The site addressed on this antibiotic biosynthesis monooxygenase from Bacillota posed a problem of polar recognition. Acidic and basic side chains lay close together on its helices and loops, with few hydrophobic groups between them. A binder had to supply partners for these charges and for exposed amides to repay the cost of displacing their water.

Target sequence: MIKVIAKSIIKDGELEKVIDLYDELVQKTRQEDGCISYDLFQDINNENILTIVEQWESEEHLETHKKTVHFTRIVPQISDKRLNSEINILTKLK

Starting antibody Fv: VH: EVQLQQSGPELVKPGASVKISCKTSGYTYTNGYMYWVKQSLGKSLEWIGGNFPGNGITTYKQFFKGKATLTVDKSSSTAYMELRSLTSEDSAVYYCARPIYTAETEEVFWGQGTSVTVSS VL: DIVMTQSQKFMSTSVGDRVSVTCKSSQNVGYFVAWYQQKPGQSPKALIYSASYRASGVPDHFTGSGSGTDFTLTISNVQSADLAEYFCQQDYGNVFTFGGGTKLEIK

Structure prediction before any mutation:
Amino acid sequence: MIKVIAKSIIKDGELEKVIDLYDELVQKTRQEDGCISYDLFQDINNENILTIVEQWESEEHLETHKKTVHFTRIVPQISDKRLNSEINILTKLK
Amino acid sequence: EVQLQQSGPELVKPGASVKISCKTSGYTYTNGYMYWVKQSLGKSLEWIGGNFPGNGITTYKQFFKGKATLTVDKSSSTAYMELRSLTSEDSAVYYCARPIYTAETEEVFWGQGTSVTVSS
Amino acid sequence: DIVMTQSQKFMSTSVGDRVSVTCKSSQNVGYFVAWYQQKPGQSPKALIYSASYRASGVPDHFTGSGSGTDFTLTISNVQSADLAEYFCQQDYGNVFTFGGGTKLEIK
Repeated sequence: MIKVIAKSIIKDGELEKVIDLYDELVQKTRQEDGCISYDLFQDINNENILTIVEQWESEEHLETHKKTVHFTRIVPQISDKRLNSEINILTKLK
Repeated sequence: EVQLQQSGPELVKPGASVKISCKTSGYTYTNGYMYWVKQSLGKSLEWIGGNFPGNGITTYKQFFKGKATLTVDKSSSTAYMELRSLTSEDSAVYYCARPIYTAETEEVFWGQGTSVTVSS
Repeated sequence: DIVMTQSQKFMSTSVGDRVSVTCKSSQNVGYFVAWYQQKPGQSPKALIYSASYRASGVPDHFTGSGSGTDFTLTISNVQSADLAEYFCQQDYGNVFTFGGGTKLEIK
């Protein structure tokens, strides 16, 4: 079981476009084999900070996810609108 | 090649229940989203509901709540739909369908359909 | 629930013609529309996903377009094998819905 925390700081003026792009990405990702959860969060203190919290059955499922058409089409468009990002890929200890 | 294989035709009496199976083959992981569709003779397609096996969430169209129960056996890669308290209104062809996402396409695969006939 | 409306239930055309099948949603669904072909006696088959992308093996004379509330499936240079019923479907919400279908007849 793999947990992913993917934080993005979005460029001023791009937030609405990024949220729209996430509509498709979130919905289709939730339908993938091995996706346990895939949820978009907004920081309560800074609306331009968006975080995806993901849970996958295995690292293999996560690697397959990165190759899907919705990922390869949408994620670059979101990346073009980021100032900064951080991704942590985690296993559960406790 | 991905195939969704459904159980055979059912002829049942009013008031009975029926349980239709849908097994996915030709795909390594079969714990992804699957949904069910009703098609009465000469009519449109009606979405019934779908399963997210990863978290156990099932969503139903309001009309089918209480009529249909969707379950999944992950160990056999088989989804099930149980229809209860059958009436003549439930006579239809029932399909399972599964969106599959690859590096090349997003595609929905359909089972061959299961005919359910409710007669006295 | 999101209602998908296909205003024309029947269309008649000839081989070589261009046909447009329309679909309107009751609310904004972005690009979350698929098109299916159902030939007589068969299961539905995917044609278009995400409003405009062809599914695997679908001939290029099928073209999907639109976003928001108005969607179109265009069949250019209609073939006799295109005799079928065509359904739009939204997958925006947690409850999917289909259009009423459009039967294409070839004369």

All structures and effects were computed rather than measured, with each mutant judged by comparing modelled interfaces. The comparison was always with the template, the best design up to that point. Numbering is sequential along each chain, with no antibody scheme applied. Binder residues are labelled heavy or light, and unlabelled residues belong to the target.

## Mutant 1

Heavy Y29S, heavy P99Y and light Y49L together greatly reduced predicted binding. In CDR-H1, heavy Y29 had rested against D33, E60 and H61 and hydrogen bonded to E60. Heavy P99 in CDR-H3 had grazed Q31, and light Y49 in the framework had grazed K28 and V69. The mutant could not be placed reliably on the target, so the loss could not be traced to any one mutation.

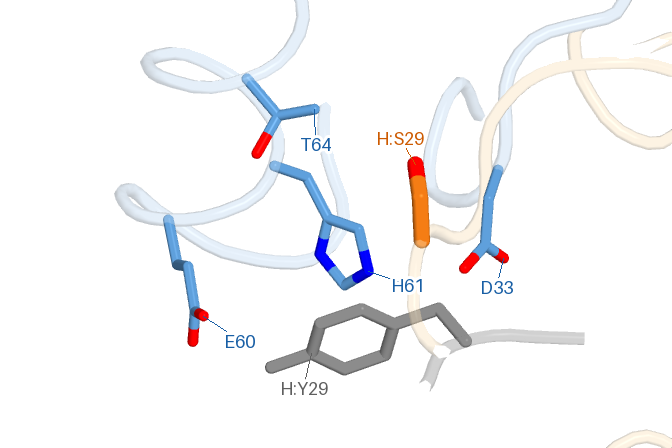
Heavy Y29S laid onto the template's pose near D33, E60, H61 and T64, with the old side chain gray, the new one orange and target residues blue. These views use one predicted model apiece and draw its polar contacts as dashes; the description keeps to bonds found in a majority of the models.

## Mutant 2

Heavy Y29H, heavy N31G and light F96Y were expected to enhance affinity, and this mutant became the template. Heavy H29 stayed against D33 but gave up E60 and H61. Heavy G31 kept the hydrogen bond to D33, which came from the backbone and needed no side chain. In CDR-L3, light F96 had only brushed Q27 and Q31, whereas light Y96 hydrogen bonded to Q31. Elsewhere, heavy Y101 gained contact with E32 and heavy E106 bonded to H70. The added hydroxyl was a plausible source of the gain, although it was not tested alone.

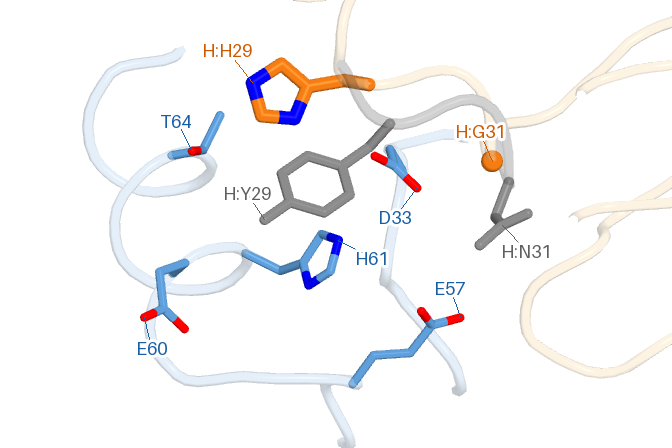
Heavy Y29H and heavy N31G with D33, E57, E60, H61 and T64.

## Mutant 3

The combination of heavy H29R, heavy N55L and heavy P99K was predicted to be strongly deleterious. Heavy H29 had leaned on D33, heavy P99 had skimmed Q31, and heavy N55 in CDR-H2 had touched I36 and hydrogen bonded to its backbone. A leucine side chain cannot make that bond, and lysine would remove proline's constraint on CDR-H3. Either might have mattered, but no dependable pose emerged to show it.

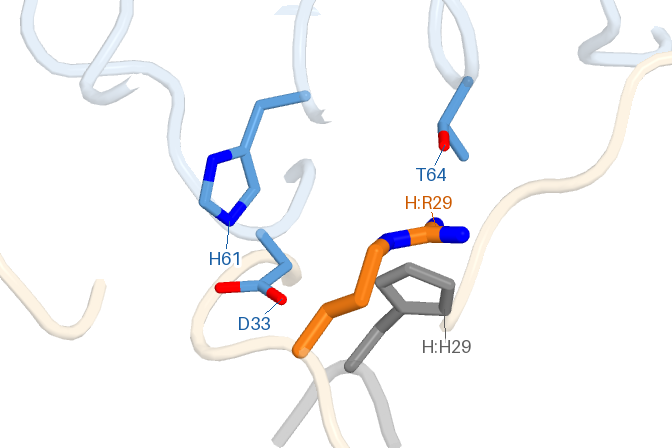
Heavy H29R laid onto the template's pose beside D33, H61 and T64.

## Mutant 4

Light G30K improved predicted binding and was carried forward. The glycine in CDR-L1 had made no consistent contact, while the lysine formed salt bridges with D20 and D23. These acids lay about one helical turn apart, a spacing that let one flexible cation reach both. Neighbouring light Y31 also settled against E24 and hydrogen bonded to it. These gains apparently outweighed the contacts that heavy E106 lost with V69 and H70.

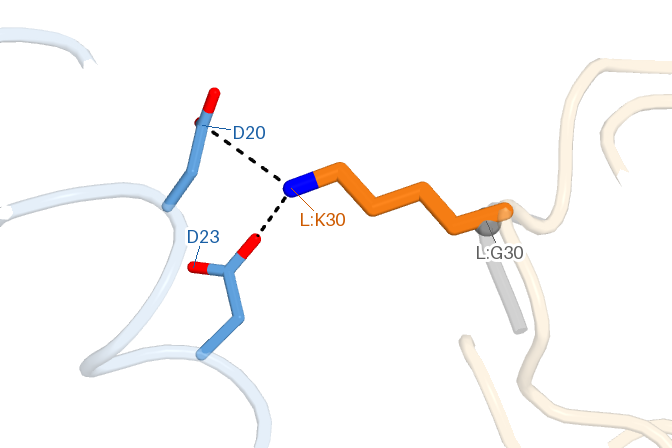
Light G30K with D20 and D23.

## Mutant 5

With heavy E106R and light F32Y, the design was far inferior by the score. Heavy E106 in CDR-H3 had formed a salt bridge with K28, despite lying near the like charge of E24, and the arginine found no lasting partner. Light F32 had covered D23, E24 and Q27, whereas the tyrosine lay against E24 and K28 and bonded to E24. The pose shifted, breaking the hydrogen bonds of heavy G31, heavy Y33 and heavy N55 to D33, Q31 and I36, respectively. Reversing the charge opposite K28 was a likely cause, though not an isolated one.

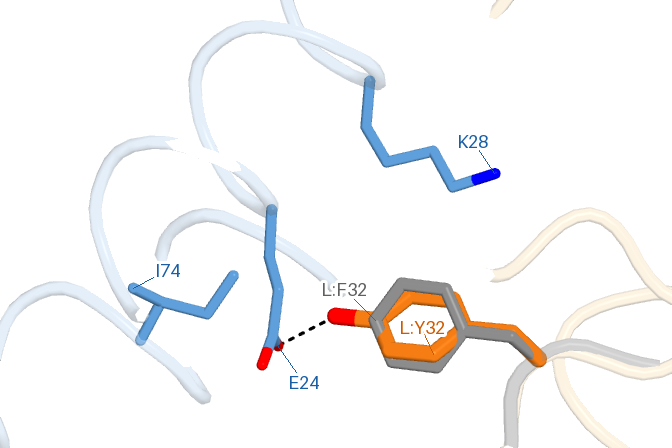
Light F32Y with E24, K28 and I74, the old binder laid onto the new pose.

## Mutant 6

Heavy H29K was predicted to be neutral, and the template was kept. The lysine rested on D33 as the histidine had and added a hydrogen bond to T64. It formed no salt bridge with the nearby acids, which may explain why a positive charge brought no benefit here.

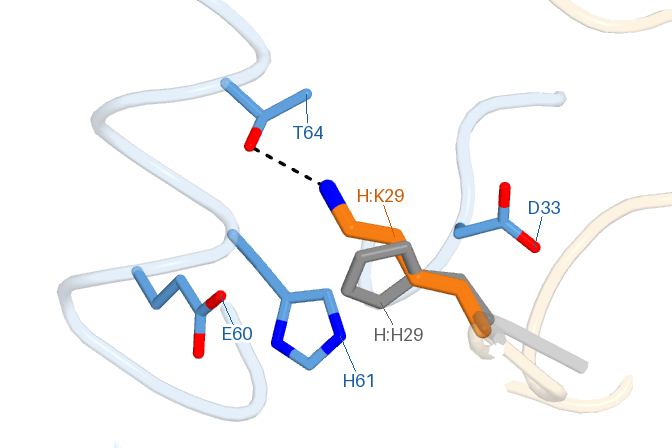
Heavy H29K with D33, E60, H61 and T64.

## Mutant 7

Light Y53R left predicted binding unchanged. The tyrosine in CDR-L2 had only glanced off R73. The arginine made fuller contact with R73 but brought its charge close to both that residue and K28, and light S50 lost its hydrogen bond to K28. Closer packing and repulsion may have cancelled out.

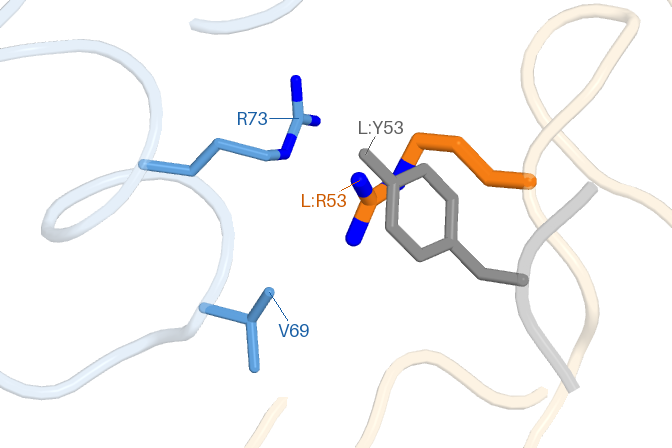
Light Y53R with V69 and R73.

## Mutant 8

Heavy G31R, heavy Y33F and light K30R were together expected to have little effect on affinity. Heavy R31 kept the backbone bond to D33 and added a salt bridge to it. Heavy F33 preserved both the packing and the backbone pairing with Q31, suggesting that the tyrosine hydroxyl was dispensable. Light R30 retained the salt bridge to D23 but met D20 through packing and a bond to its backbone. An ion pair was thus gained in one loop and lost in another, and none of the mutations was adopted.

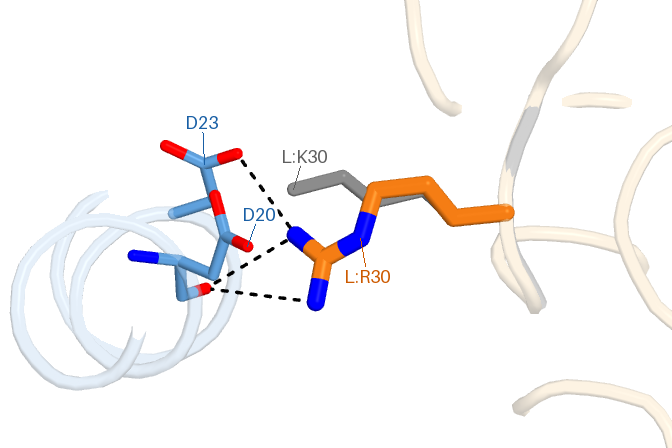
Light K30R with D20 and D23.

## Mutant 9

Heavy Y33Q was expected to reduce affinity sharply. The glutamine still lay against Q31 and paired with its backbone, so the local contacts did not explain the result. The losses appeared in CDR-H2, where heavy F52 left R30 and heavy N55 left I36, while heavy G54 formed a new backbone bond with R30. Since phenylalanine had been tolerated in mutant 8, an aromatic ring at heavy position 33 probably helped hold the adjacent loop in place.

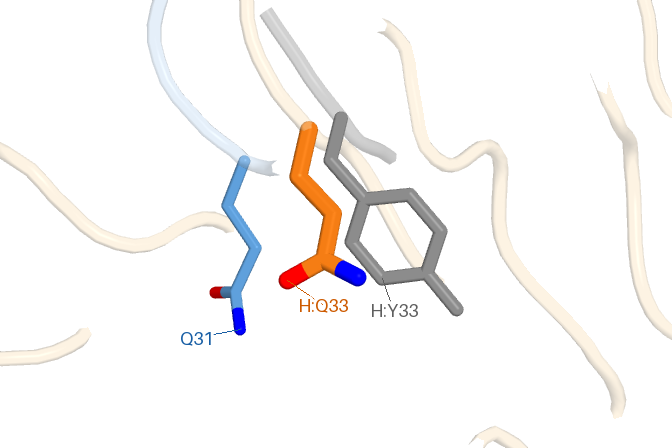
Heavy Y33Q with Q31.

## Mutant 10

Predicted binding was unchanged by heavy T30P. Threonine and proline each made only marginal contact with D33. This part of CDR-H1 seemed able to accept a more rigid backbone without profiting from it.

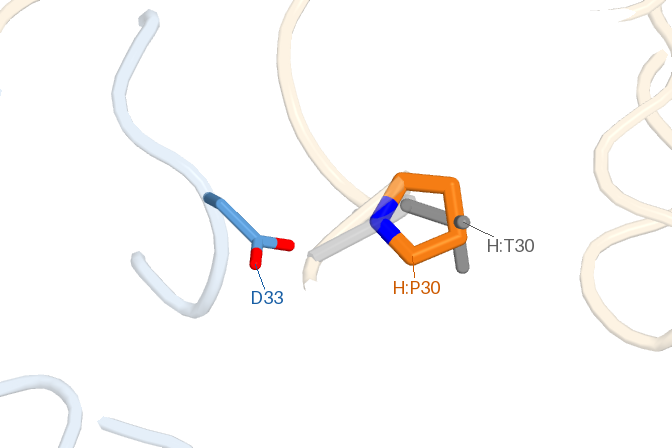
Heavy T30P with D33.

## Mutant 11

Heavy Y27V, heavy T30I and heavy Y101S proved strongly deleterious in the prediction. The first two affected residues that scarcely reached D33. Heavy Y101, by contrast, had spanned K28, Q31 and H70 from CDR-H3 and hydrogen bonded to Q31, and the serine offered only a backbone pairing with Q31. The binder moved, losing the hydrogen bonds of heavy G31, heavy Y33 and heavy N55. Removal of a ring that bridged two target helices was the likeliest explanation, although the CDR-H1 mutations could have contributed.

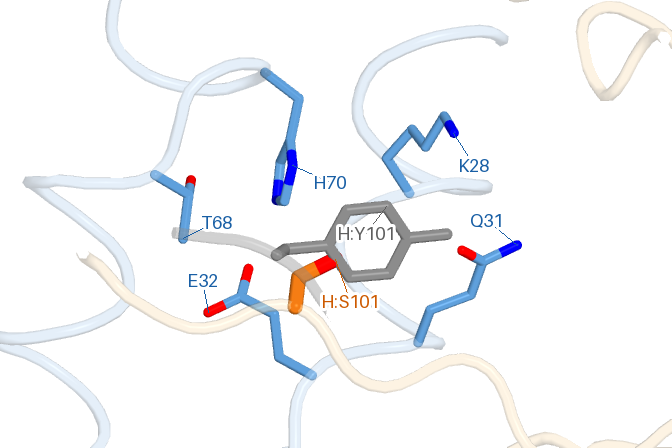
Heavy Y101S with K28, Q31, E32, T68 and H70.

## Mutant 12

Heavy E106W greatly reduced predicted binding. The glutamate's packing and salt bridge with K28 gave way to a faint contact between the tryptophan and V69. Light D91 took up a salt bridge with K28, but this did not compensate, and light S50 lost its bond to the same lysine. Together with mutant 5, this single mutation suggested that an acid at heavy position 106 was worth keeping despite the proximity of E24.

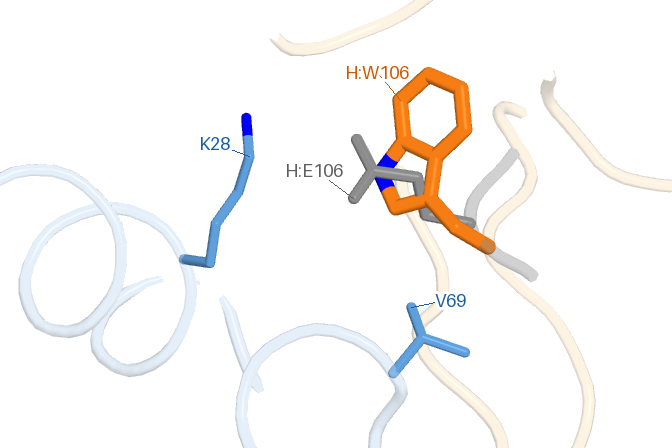
Heavy E106W with K28 and V69.

## Mutant 13

The mutant carrying heavy H29Y, heavy P99S and light Y96L was inferior by the score. The restored tyrosine touched D33 and H61 and bonded to T64, while heavy S99 skimmed Q31 much as the proline had. Light L96 could not replace the hydrogen bond from light Y96 to Q31 and made no stable contact. That loss fitted the proposed role of the hydroxyl in mutant 2, but a looser CDR-H3 was also possible, as heavy A103 came away from K67.

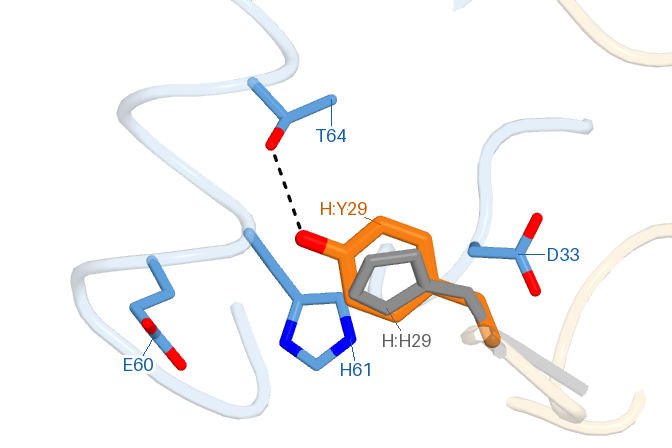
Heavy H29Y with D33, E60, H61 and T64.

## Mutant 14

Light D91H was predicted to be neutral. This CDR-L3 position kept its backbone hydrogen bond to Q27, and the histidine added a side-chain bond to the same residue. The extra bond may have done little more than replace one that Q27 could make with water.

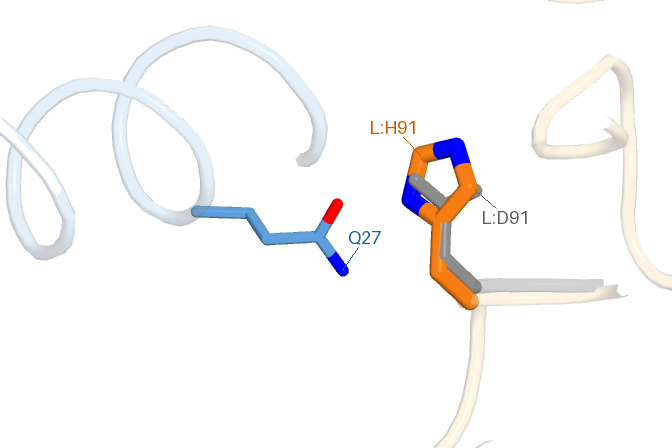
Light D91H with Q27.

## Mutant 15

Heavy Y101F and heavy T105S were predicted to be beneficial, giving a new template. The phenylalanine gave up the hydrogen bond to Q31 but kept the packing on K28, Q31 and H70 and extended it to E32 and T68. Heavy S105, like the threonine, made only slight contact with V69. Elsewhere, light S50 gained a bond to E24 and heavy A103 left K67. The ring may have seated better without a hydroxyl to accommodate, though the two mutations were not separated.

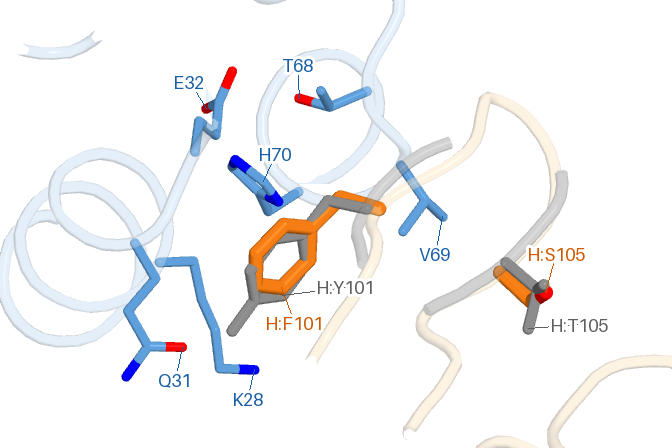
Heavy Y101F and heavy T105S with K28, Q31, E32, T68, V69 and H70.

## Mutant 16

Heavy G54S with heavy A103P made no appreciable difference to predicted binding. The glycine in CDR-H2 had hovered near C35, I36 and E57, and the serine lay against G34 and hydrogen bonded to its backbone and to E57. The proline, like the alanine, stayed on the fringe of K67, T68 and V69, and it also brushed T72. The contacts did not explain why the added bonds brought no gain, and the template was retained.

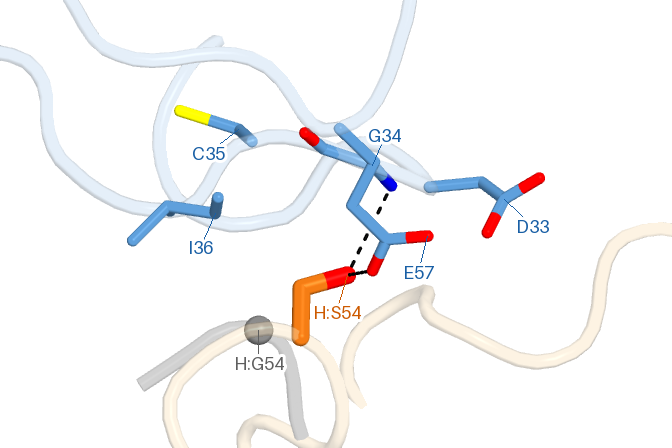
Heavy G54S with D33, G34, C35, I36 and E57.

## Mutant 17

Heavy H29S was neither superior nor inferior by the score. The serine stayed against D33 and added a hydrogen bond to it. Histidine, lysine and serine therefore appeared interchangeable here. This hinted that the serine in mutant 1 had not been the main problem, although the template had changed since then.

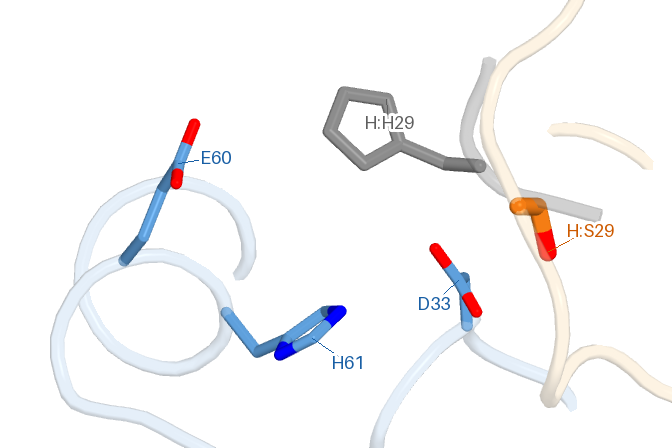
Heavy H29S with D33, E60 and H61.

## Mutant 18

Heavy G32S, heavy F52G and light Y49L were expected to reduce affinity severely. Heavy S32 pressed more closely on D33 than the glycine had, but heavy G52 lost the ring's packing on R30 and Q31, and light L49 lost a slight contact with V69. CDR-H2 rearranged, with heavy G54 pairing to the backbones of R30 and C35 while heavy N55 lost its bond to I36. Heavy G31 also lost its bond to D33. The missing ring was a plausible cause, but the other mutations could not be excluded.

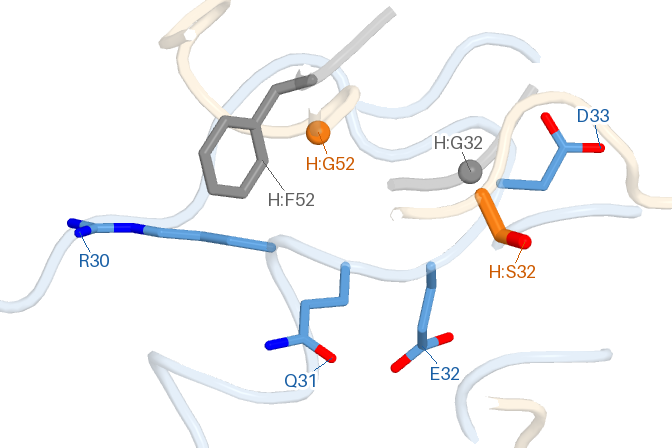
Heavy G32S and heavy F52G with R30, Q31, E32 and D33.

## What the predictions favored

The best design was mutant 15, which carried heavy Y29H, heavy N31G, heavy Y101F, heavy T105S, light G30K and light F96Y. Its interface was modelled with confidence, and its predicted binding was far better than that of the starting antibody.

Final sequence: VH: EVQLQQSGPELVKPGASVKISCKTSGYTHTGGYMYWVKQSLGKSLEWIGGNFPGNGITTYKQFFKGKATLTVDKSSSTAYMELRSLTSEDSAVYYCARPIFTAESEEVFWGQGTSVTVSS VL: DIVMTQSQKFMSTSVGDRVSVTCKSSQNVKYFVAWYQQKPGQSPKALIYSASYRASGVPDHFTGSGSGTDFTLTISNVQSADLAEYFCQQDYGNVYTFGGGTKLEIK

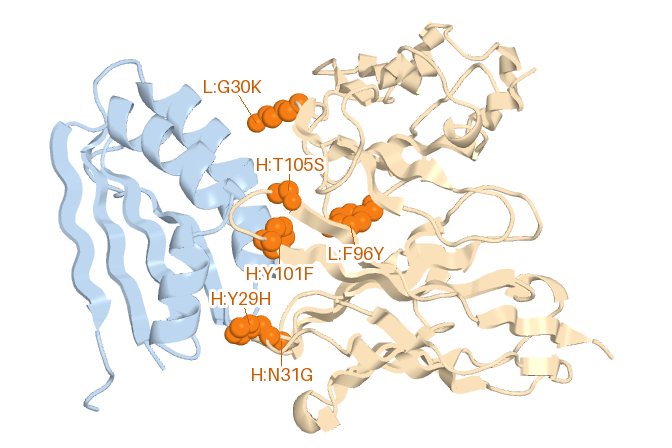
The final complex, with the target pale blue, the binder pale orange and side chains that differ from the start shown as orange spheres.

The predictions favored a binder that enclosed Q31 with aromatic side chains. These were a ring at heavy position 33, heavy F52 across R30 and Q31, heavy F101 reaching from K28 to H70, and light Y96 supplying a hydrogen bond. Single mutations gave the clearest support for the ring at heavy position 33 and for two charge pairings, light K30 with D20 and D23 and heavy E106 with K28. Backbone-mediated bonds linked heavy G31 to D33, heavy Y33 to Q31, heavy N55 to I36 and heavy T102 to V69.

Heavy positions 29 and 30 and light positions 53 and 91 tolerated the single mutations tried, and extra hydrogen bonds often brought no predicted gain. Mutations of heavy P99 and light Y49 appeared only in inferior combinations, so they called for caution without being individually implicated. Above all, the predictions argued against removing the rings around Q31 or replacing the acid that faced K28.